Interviewer: A methionine on a beta strand sits in the midst of this site, on a plasmid stabilization system protein from Methanolacinia.

The target reads: MNNIFSLVYGTDFKLKLKKICRNDKRFCNQIENKIVLIQENPKSGKAMKSVLKGTRRIHAGHYAIFYGIDYETRKIILMNIGHYDRLYTKK

The starting minibinder, 69 residues long, reads: SEEELKEVFELFVKFLEEIFKESGKPPEEDVEAVKELKKEFKEGEGDPEEIVLRFEDVFFKILERVENQ

Structure prediction before any mutation:
């Protein structure tokens, strides 16, 4: 009935988020803010290769959050956190 | 929890199968690796959290391969 997507935290995502939040409070806050944004506006991230692949990424400082949108069940799976410079702009 | 872990696994399987559909003819090695991990999870062999973590790793290796093609 409601239009809100529920969040599902991937296992690797949880481990990486814990590590980041333990070591880097500023990026922890940026990631948490982007998680809220993803939940409120799931299409705010950039599609990986194509929308048909179903996965998206969004920047959170020097990190990227990788997630998927399941419209059938209205769930968002938070999949992974990577360092943006290493994954996207690496030589 | 075990319920959360099953939910995570099923979602990753769902998205991986979408990647396979969109890739046309995925490599046989990837299809077999996914099939084996699904069997391990269903049969409850070993630590389910470890199985899901291994599946998530396979998922991202496949995703990276597809993104770099």
């Amino acid at each position: 009935m409601n239009n809100i997507f529920s969040l599902v935290y991937g296992t690797d995502f949880k481990l990486k988020l814990k590590k980041i939040c333990r070591n880097d409070k500023r990026f922890c806050n940026q990631i948490e803010n982007k998680i809220v944004l993803i939940q409120e506006n799931p299409k705010s991230g950039k599609a990986m290769k194509s929308v048909l692949k179903g996965t998206r990424r969004i920047h959170a400082g020097h990190y990227a959050i990788f997630y998927g949108i399941d419209y059938e069940t209205r769930k968002i799976i938070l999949m992974n956190i990577g360092h943006y410079d290493r994954l996207y702009t690496k030589k | 929890s075990e319920e959360e872990l099953k939910e995570v696994f099923e979602l990753f399987v769902k998205f991986l199968e979408e990647i396979f559909k969109e890739s046309g003819k995925p490599p046989e090695e990837d299809v077999e690796a996914v099939k084996e991990l699904k069997k391990e999870f269903k049969e409850g062999e070993g630590d389910p959290e470890e199985i899901v973590l291994r599946f998530e790793d396979v998922f991202f290796k496949i995703l990276e391969r597809v993104e770099n093609q």

How do they meet?

Designer: Binder helix 1 lays L11, F12 and F15 across the target's strands, while helix 3 runs from target T11, past that methionine, M79, to the loop bearing target K49. Every structure and binding outcome here comes from computation, not experiment.

Interviewer: Binder E22 grazes target S50, L52 and K53, and binder E56 hydrogen-bonds to the backbone of target T11 and D12. Does E22F+E56D sacrifice predicted binding strength?

Designer: Yes, predicted strength falls sharply, and no reliable pose emerges. The shorter aspartate may miss that backbone, though the bulky F22 could share the blame.

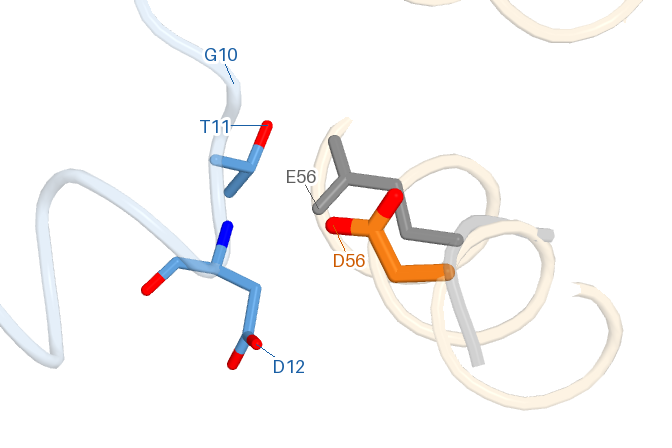
E56D laid onto the starting pose near target G10, T11 and D12, with the old side chain gray, the new orange and target residues blue. Each close-up shows one of several predicted models, with close polar atoms joined by dashes; some don't hold up in repeat predictions, and the text doesn't count them.

Interviewer: Can you tell me whether E22G, at that same grazing position, improves or worsens binding?

Designer: Neither; the prediction looks neutral. Glycine makes no lasting contact, so the glutamate probably contributes little. The start remains the incumbent, our best design so far.

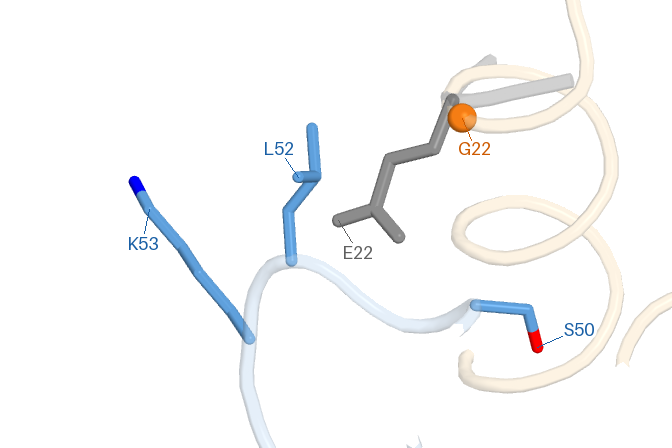
E22G beside target S50, L52 and K53.

Interviewer: Binder F12 rests on target I77 and M79, and binder F60 on target F66, M79 and N80. Would F12I+F60L compromise the hold?

Designer: Yes, the modelled hold weakens. I12 keeps only target I77, and L60 only target N80. Both smaller side chains leave M79, a plausible cost that new contacts elsewhere don't repay.

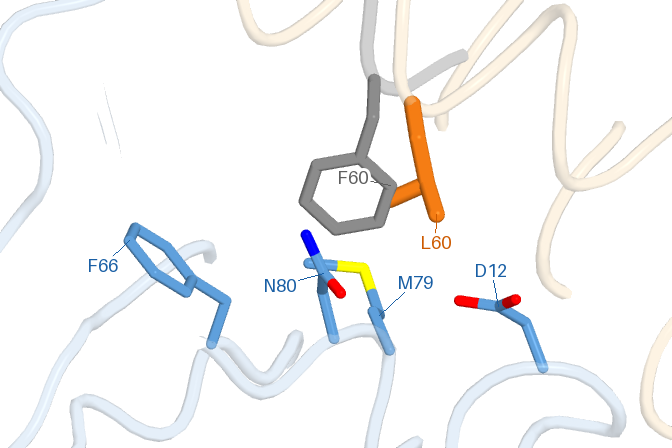
F60L near target F66, M79 and N80.

Interviewer: Binder E50 has no steady partner, while E67 meets target M48 and K49. Is E50D+E67Y an upgrade or a downgrade?

Designer: A sideways move, by prediction. D50 stays free. The tyrosine reaches target Y88 but gives up a hydrogen bond to the K49 backbone, perhaps an even trade.

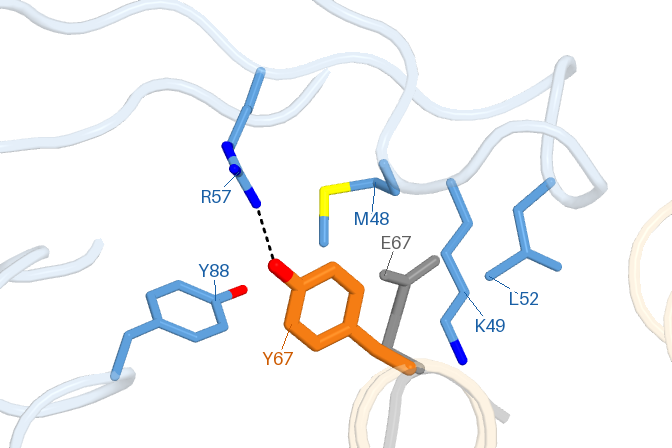
E67Y near target M48, K49 and Y88.

Interviewer: Binder E22 skims the target loop, and D57 has no stable contact. Would you expect E22A+D57R to loosen the hold?

Designer: No, it is predicted to tighten, making this variant the incumbent. A22 settles against target V51, and binder R57 forms a salt bridge with target D12. Replacing an acid with a base near that aspartate plausibly helps, but this pair alone can't apportion credit.

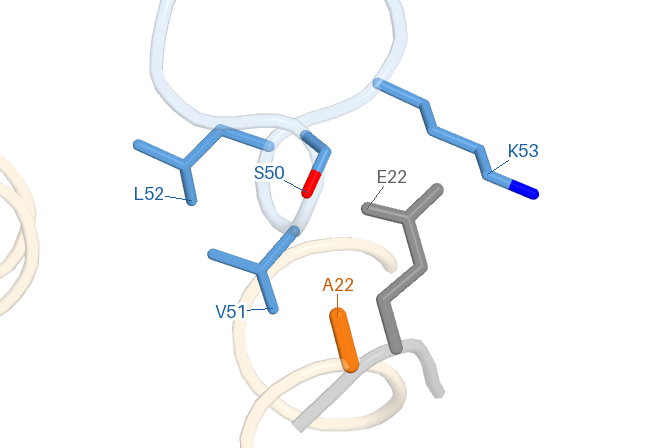
E22A beside target S50, V51, L52 and K53.

Interviewer: With A22 on target V51 and binder E43 off the interface, is weaker binding predicted for A22E+E43D?

Designer: No, comparable binding is predicted. The restored glutamate merely brushes target L52, and D43 stays unengaged. That suggests D57R supplies most of the earlier gain.

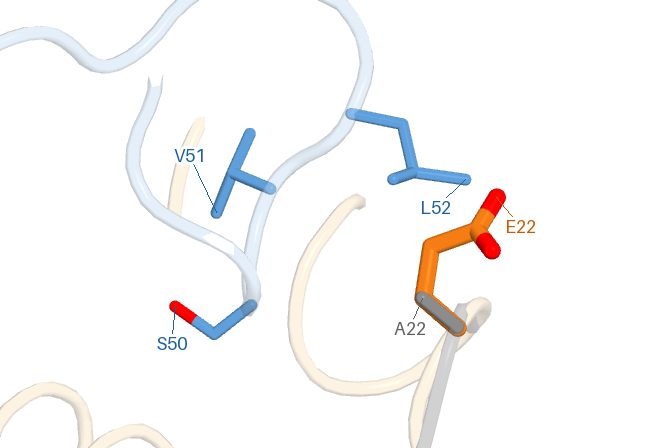
A22E beside target S50, V51 and L52.

Interviewer: Binder S23 just reaches target V51. Does S23A sacrifice strength?

Designer: No, computed strength is preserved. Alanine has no steady contact, and binder Q69 picks up a backbone hydrogen bond to target K49. The hydroxyl seems dispensable.

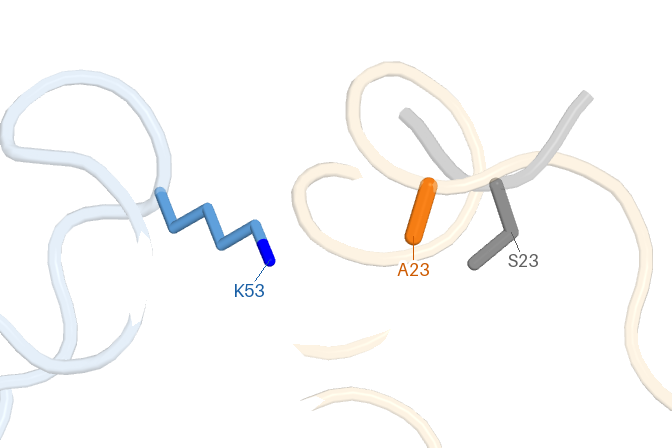
S23A near target K53.

Interviewer: Binder I19 leans on target L52, and V66 grazes target V51. Does I19K+V66A improve or worsen binding?

Designer: It worsens predicted binding. K19 lies against target V51 and L52, while A66 hardly reaches target S50. A charge beside those greasy residues may be costly, as may trimming the valine.

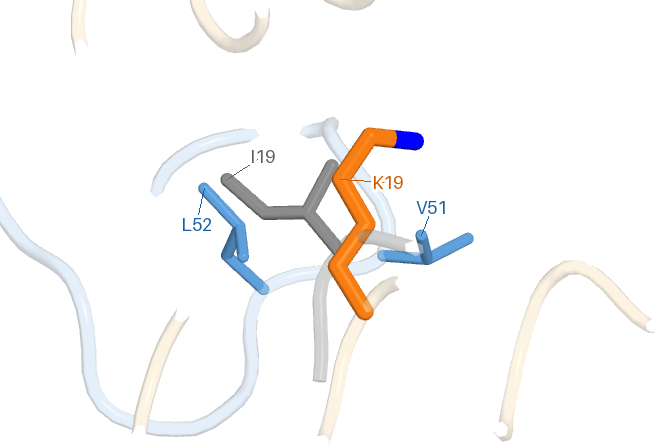
I19K against target V51 and L52.

Interviewer: Binder F12 and F60 cover the patch around target I77, M79 and F66. Would F12K+F60K compromise the hold?

Designer: Yes, severely, by prediction. No dependable pose results, probably because two charged side chains are poor cover for a hydrophobic surface.

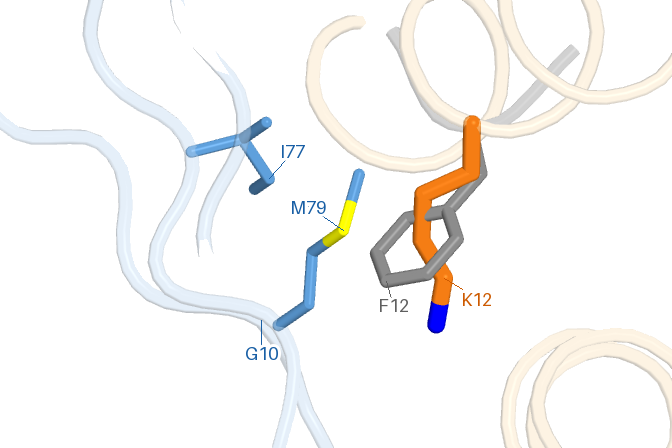
F12K laid onto the incumbent's pose near target G10, I77 and M79.

Interviewer: Binder E64 lightly touches target R86 and L87. Is E64M an upgrade or a downgrade?

Designer: A predicted upgrade, and it joins E22A+D57R in the incumbent. M64 nestles against target F66, L87 and Y88, while binder F60 trades target M79 for L87. A flexible, nonpolar side chain likely suits this cluster better than a carboxylate, which prefers water.

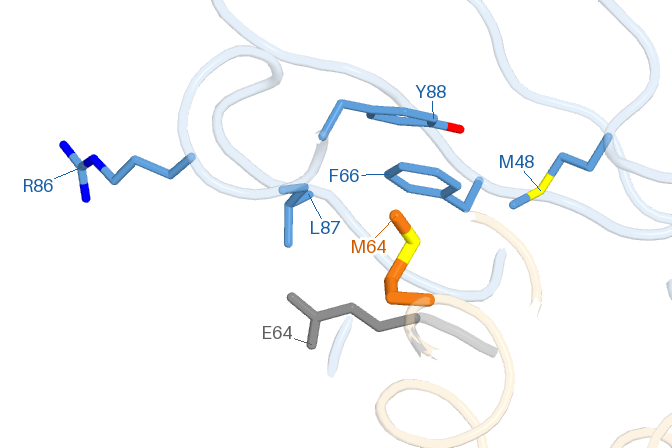
E64M among target F66, R86, L87 and Y88.

Interviewer: Binder L53 contacts target T11, D12 and L15. Binder E67 now hydrogen-bonds to target K49 and Y88 and pairs with the target's own R57. Would you expect L53I+E67I to loosen the hold?

Designer: Yes, it loosens in the model. I53 retains only target T11, and I67 only target M48. Isoleucine branches closer to the backbone than leucine and can't make glutamate's polar bonds, so either substitution could hurt.

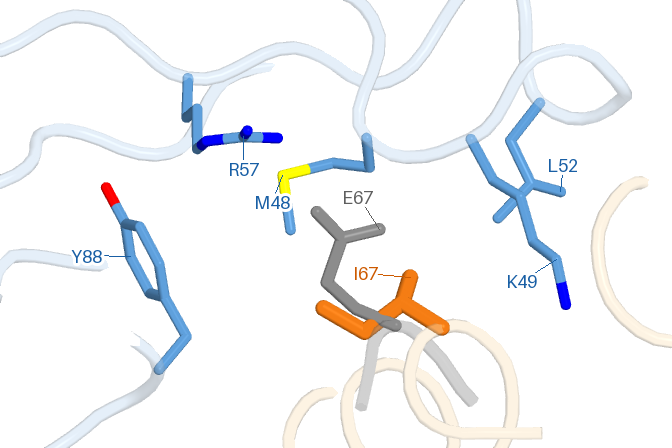
E67I near target M48, K49, R57 and Y88.

Interviewer: Binder E18 skims target V51, and F60 sits on target F66, N80 and L87. Would E18R+F60M be expected to bind less well than the incumbent?

Designer: No, similar binding is expected. R18 forms a salt bridge with target D70, and M60 keeps target F66 and N80, though binder E67 loses its hydrogen bond to Y88. Gains and losses may cancel.

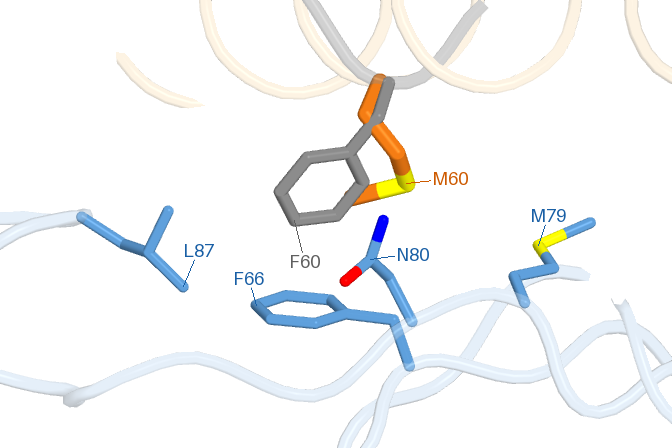
F60M near target F66, N80 and L87.

Interviewer: Binder K14 makes salt bridges with target D70 and E72, and F60 lies against target F66, N80 and L87. Does K14H+F60Q sacrifice strength?

Designer: No, predicted strength holds. H14 scarcely meets D70, but Q60 hydrogen-bonds to target D12 and the M79 backbone. Those bonds may compensate, or neither original residue is essential.

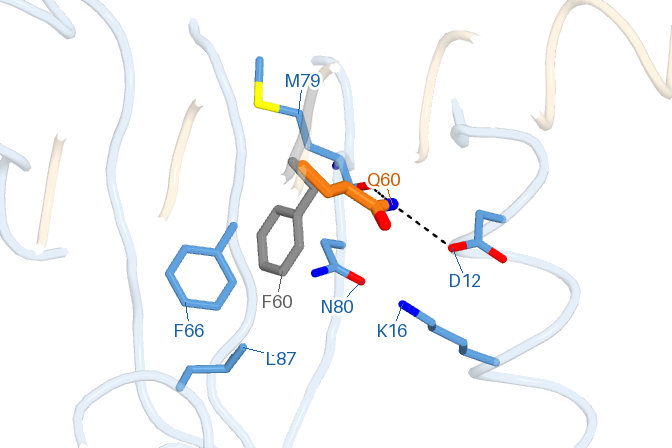
F60Q near target D12, M79 and N80.

Interviewer: Binder F15 lies over target G54, T55, G68, I69, D70, I77 and M79. Can you tell me whether F15W improves or worsens binding?

Designer: It greatly worsens computed binding. Tryptophan reaches target L52 but loses G54, T55, I69 and D70, and binder E7, K14 and L63 each shed a contact. The target's glycines probably leave a hollow that fits phenylalanine, with little room for a double ring.

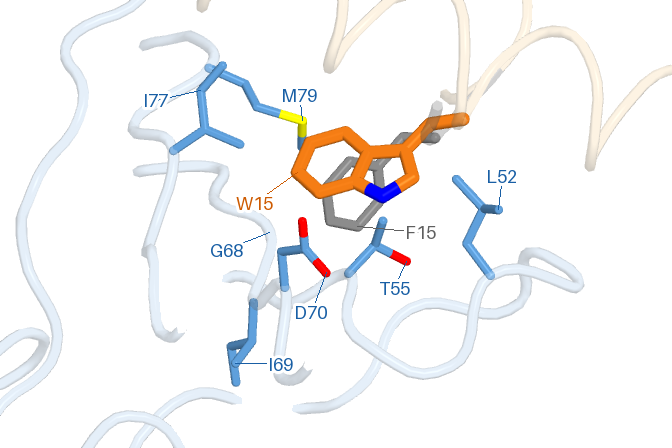
F15W among target L52, G68, I77 and M79.

Interviewer: Binder V8 now only brushes the target around G10, while F60 contacts target F66, N80 and L87. Would V8I+F60M compromise the hold?

Designer: Unlikely; the modelled hold stays about the same. I8 rests on target G10, and M60 again keeps F66 and N80. Methionine appears an adequate nonpolar stand-in.

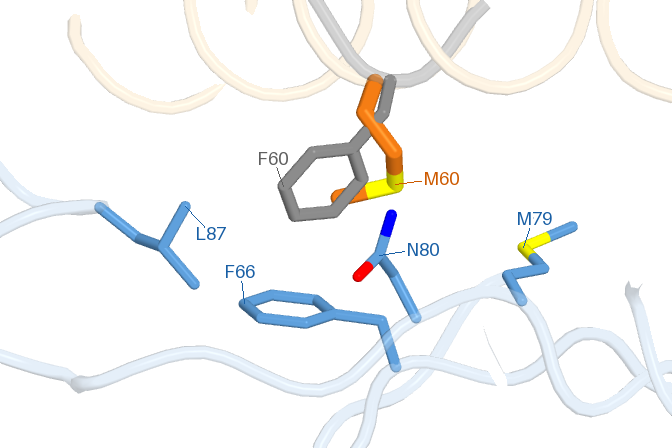
F60M beside target F66, M79, N80 and L87.

Interviewer: Binder E7 touches target V8 and pairs with target K75, and F15 sits over target G68. Is E7D+F15W an upgrade or a downgrade?

Designer: A large predicted downgrade. D7 keeps the salt bridge but loses the packing, and W15 again reaches target L52 while losing G54, T55 and I69. Since F15W alone fares similarly, it is the likely cause.

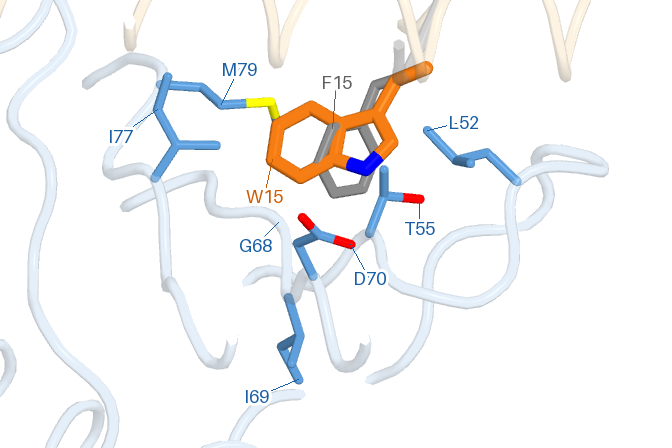
F15W near target L52, G68, D70 and I77.

Interviewer: With E7 on target V8 and K75, and the binder's own V8 skimming target G10, would you expect E7M+V8L to loosen the hold?

Designer: No, the predicted hold is essentially unchanged. M7 touches both partners without a salt bridge, and L8 meets target G10 and I77. That bridge may matter little, or the added packing may offset it.

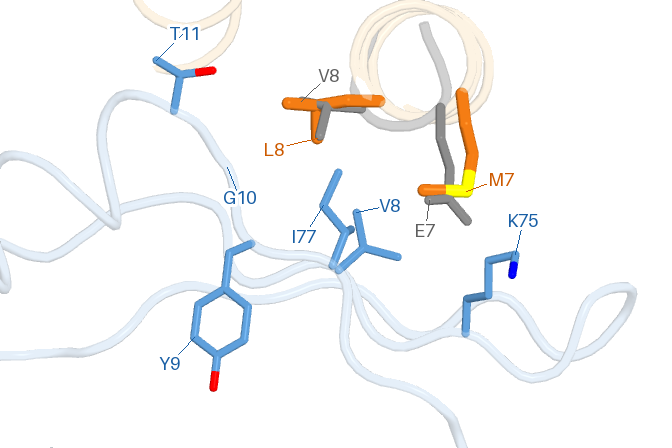
E7M+V8L near target V8, G10, K75 and I77.

Interviewer: Binder E18 grazes target V51, and E49 rests on target T11. Would weaker binding be expected from E18K+E49D?

Designer: No, comparable binding is expected. Binder K18 and A22 contact target K53, while the shorter D49 lets go of T11. These contacts seem peripheral.

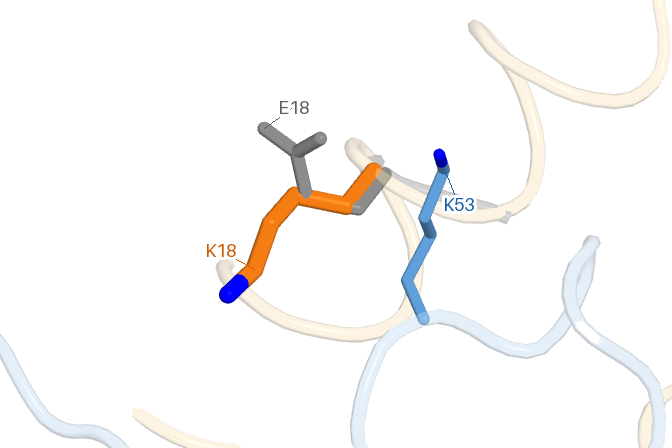
E18K beside target K53.

Interviewer: Which design comes out best overall?

Designer: The incumbent carrying E22A+D57R+E64M, predicted to bind far better than the start.

Its sequence is: SEEELKEVFELFVKFLEEIFKASGKPPEEDVEAVKELKKEFKEGEGDPEEIVLRFERVFFKILMRVENQ

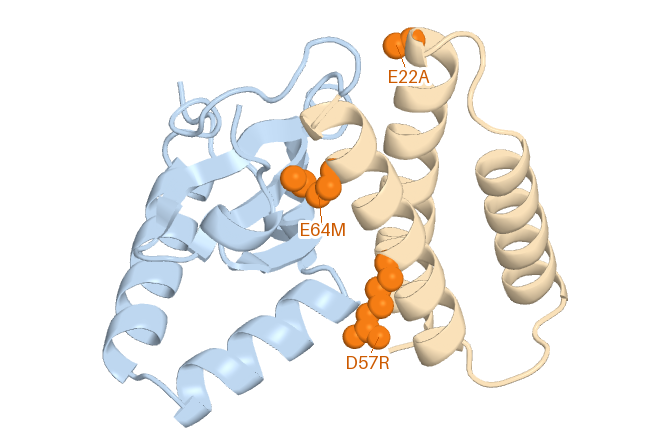
The final complex, target pale blue and binder pale orange, with the side chains changed by E22A+D57R+E64M as orange spheres.

Interviewer: What does this target want from a binder?

Designer: The predictions favor well-fitted nonpolar side chains: binder F15 over target G54 and G68, and binder M64 against target F66, L87 and Y88. Single substitutions support both. Paired ones suggest keeping binder F12, I19 and L53 too.

Around that core they favor polar partners, with less certainty about each: binder R57 facing target D12, and E56 long enough to reach the target backbone. Binder position 67 accepts glutamate or tyrosine, both of which reach target Y88. Position 60 accepts phenylalanine, methionine or glutamine, and binder positions 7, 8, 18 and 23 look forgiving.

They argue against tryptophan at binder position 15, and against shrinking or charging 12 and 60 together. Lysine at 19, aspartate at 56, phenylalanine at 22, alanine at 66 and isoleucine at 53 or 67 are also suspect, though none is tested alone.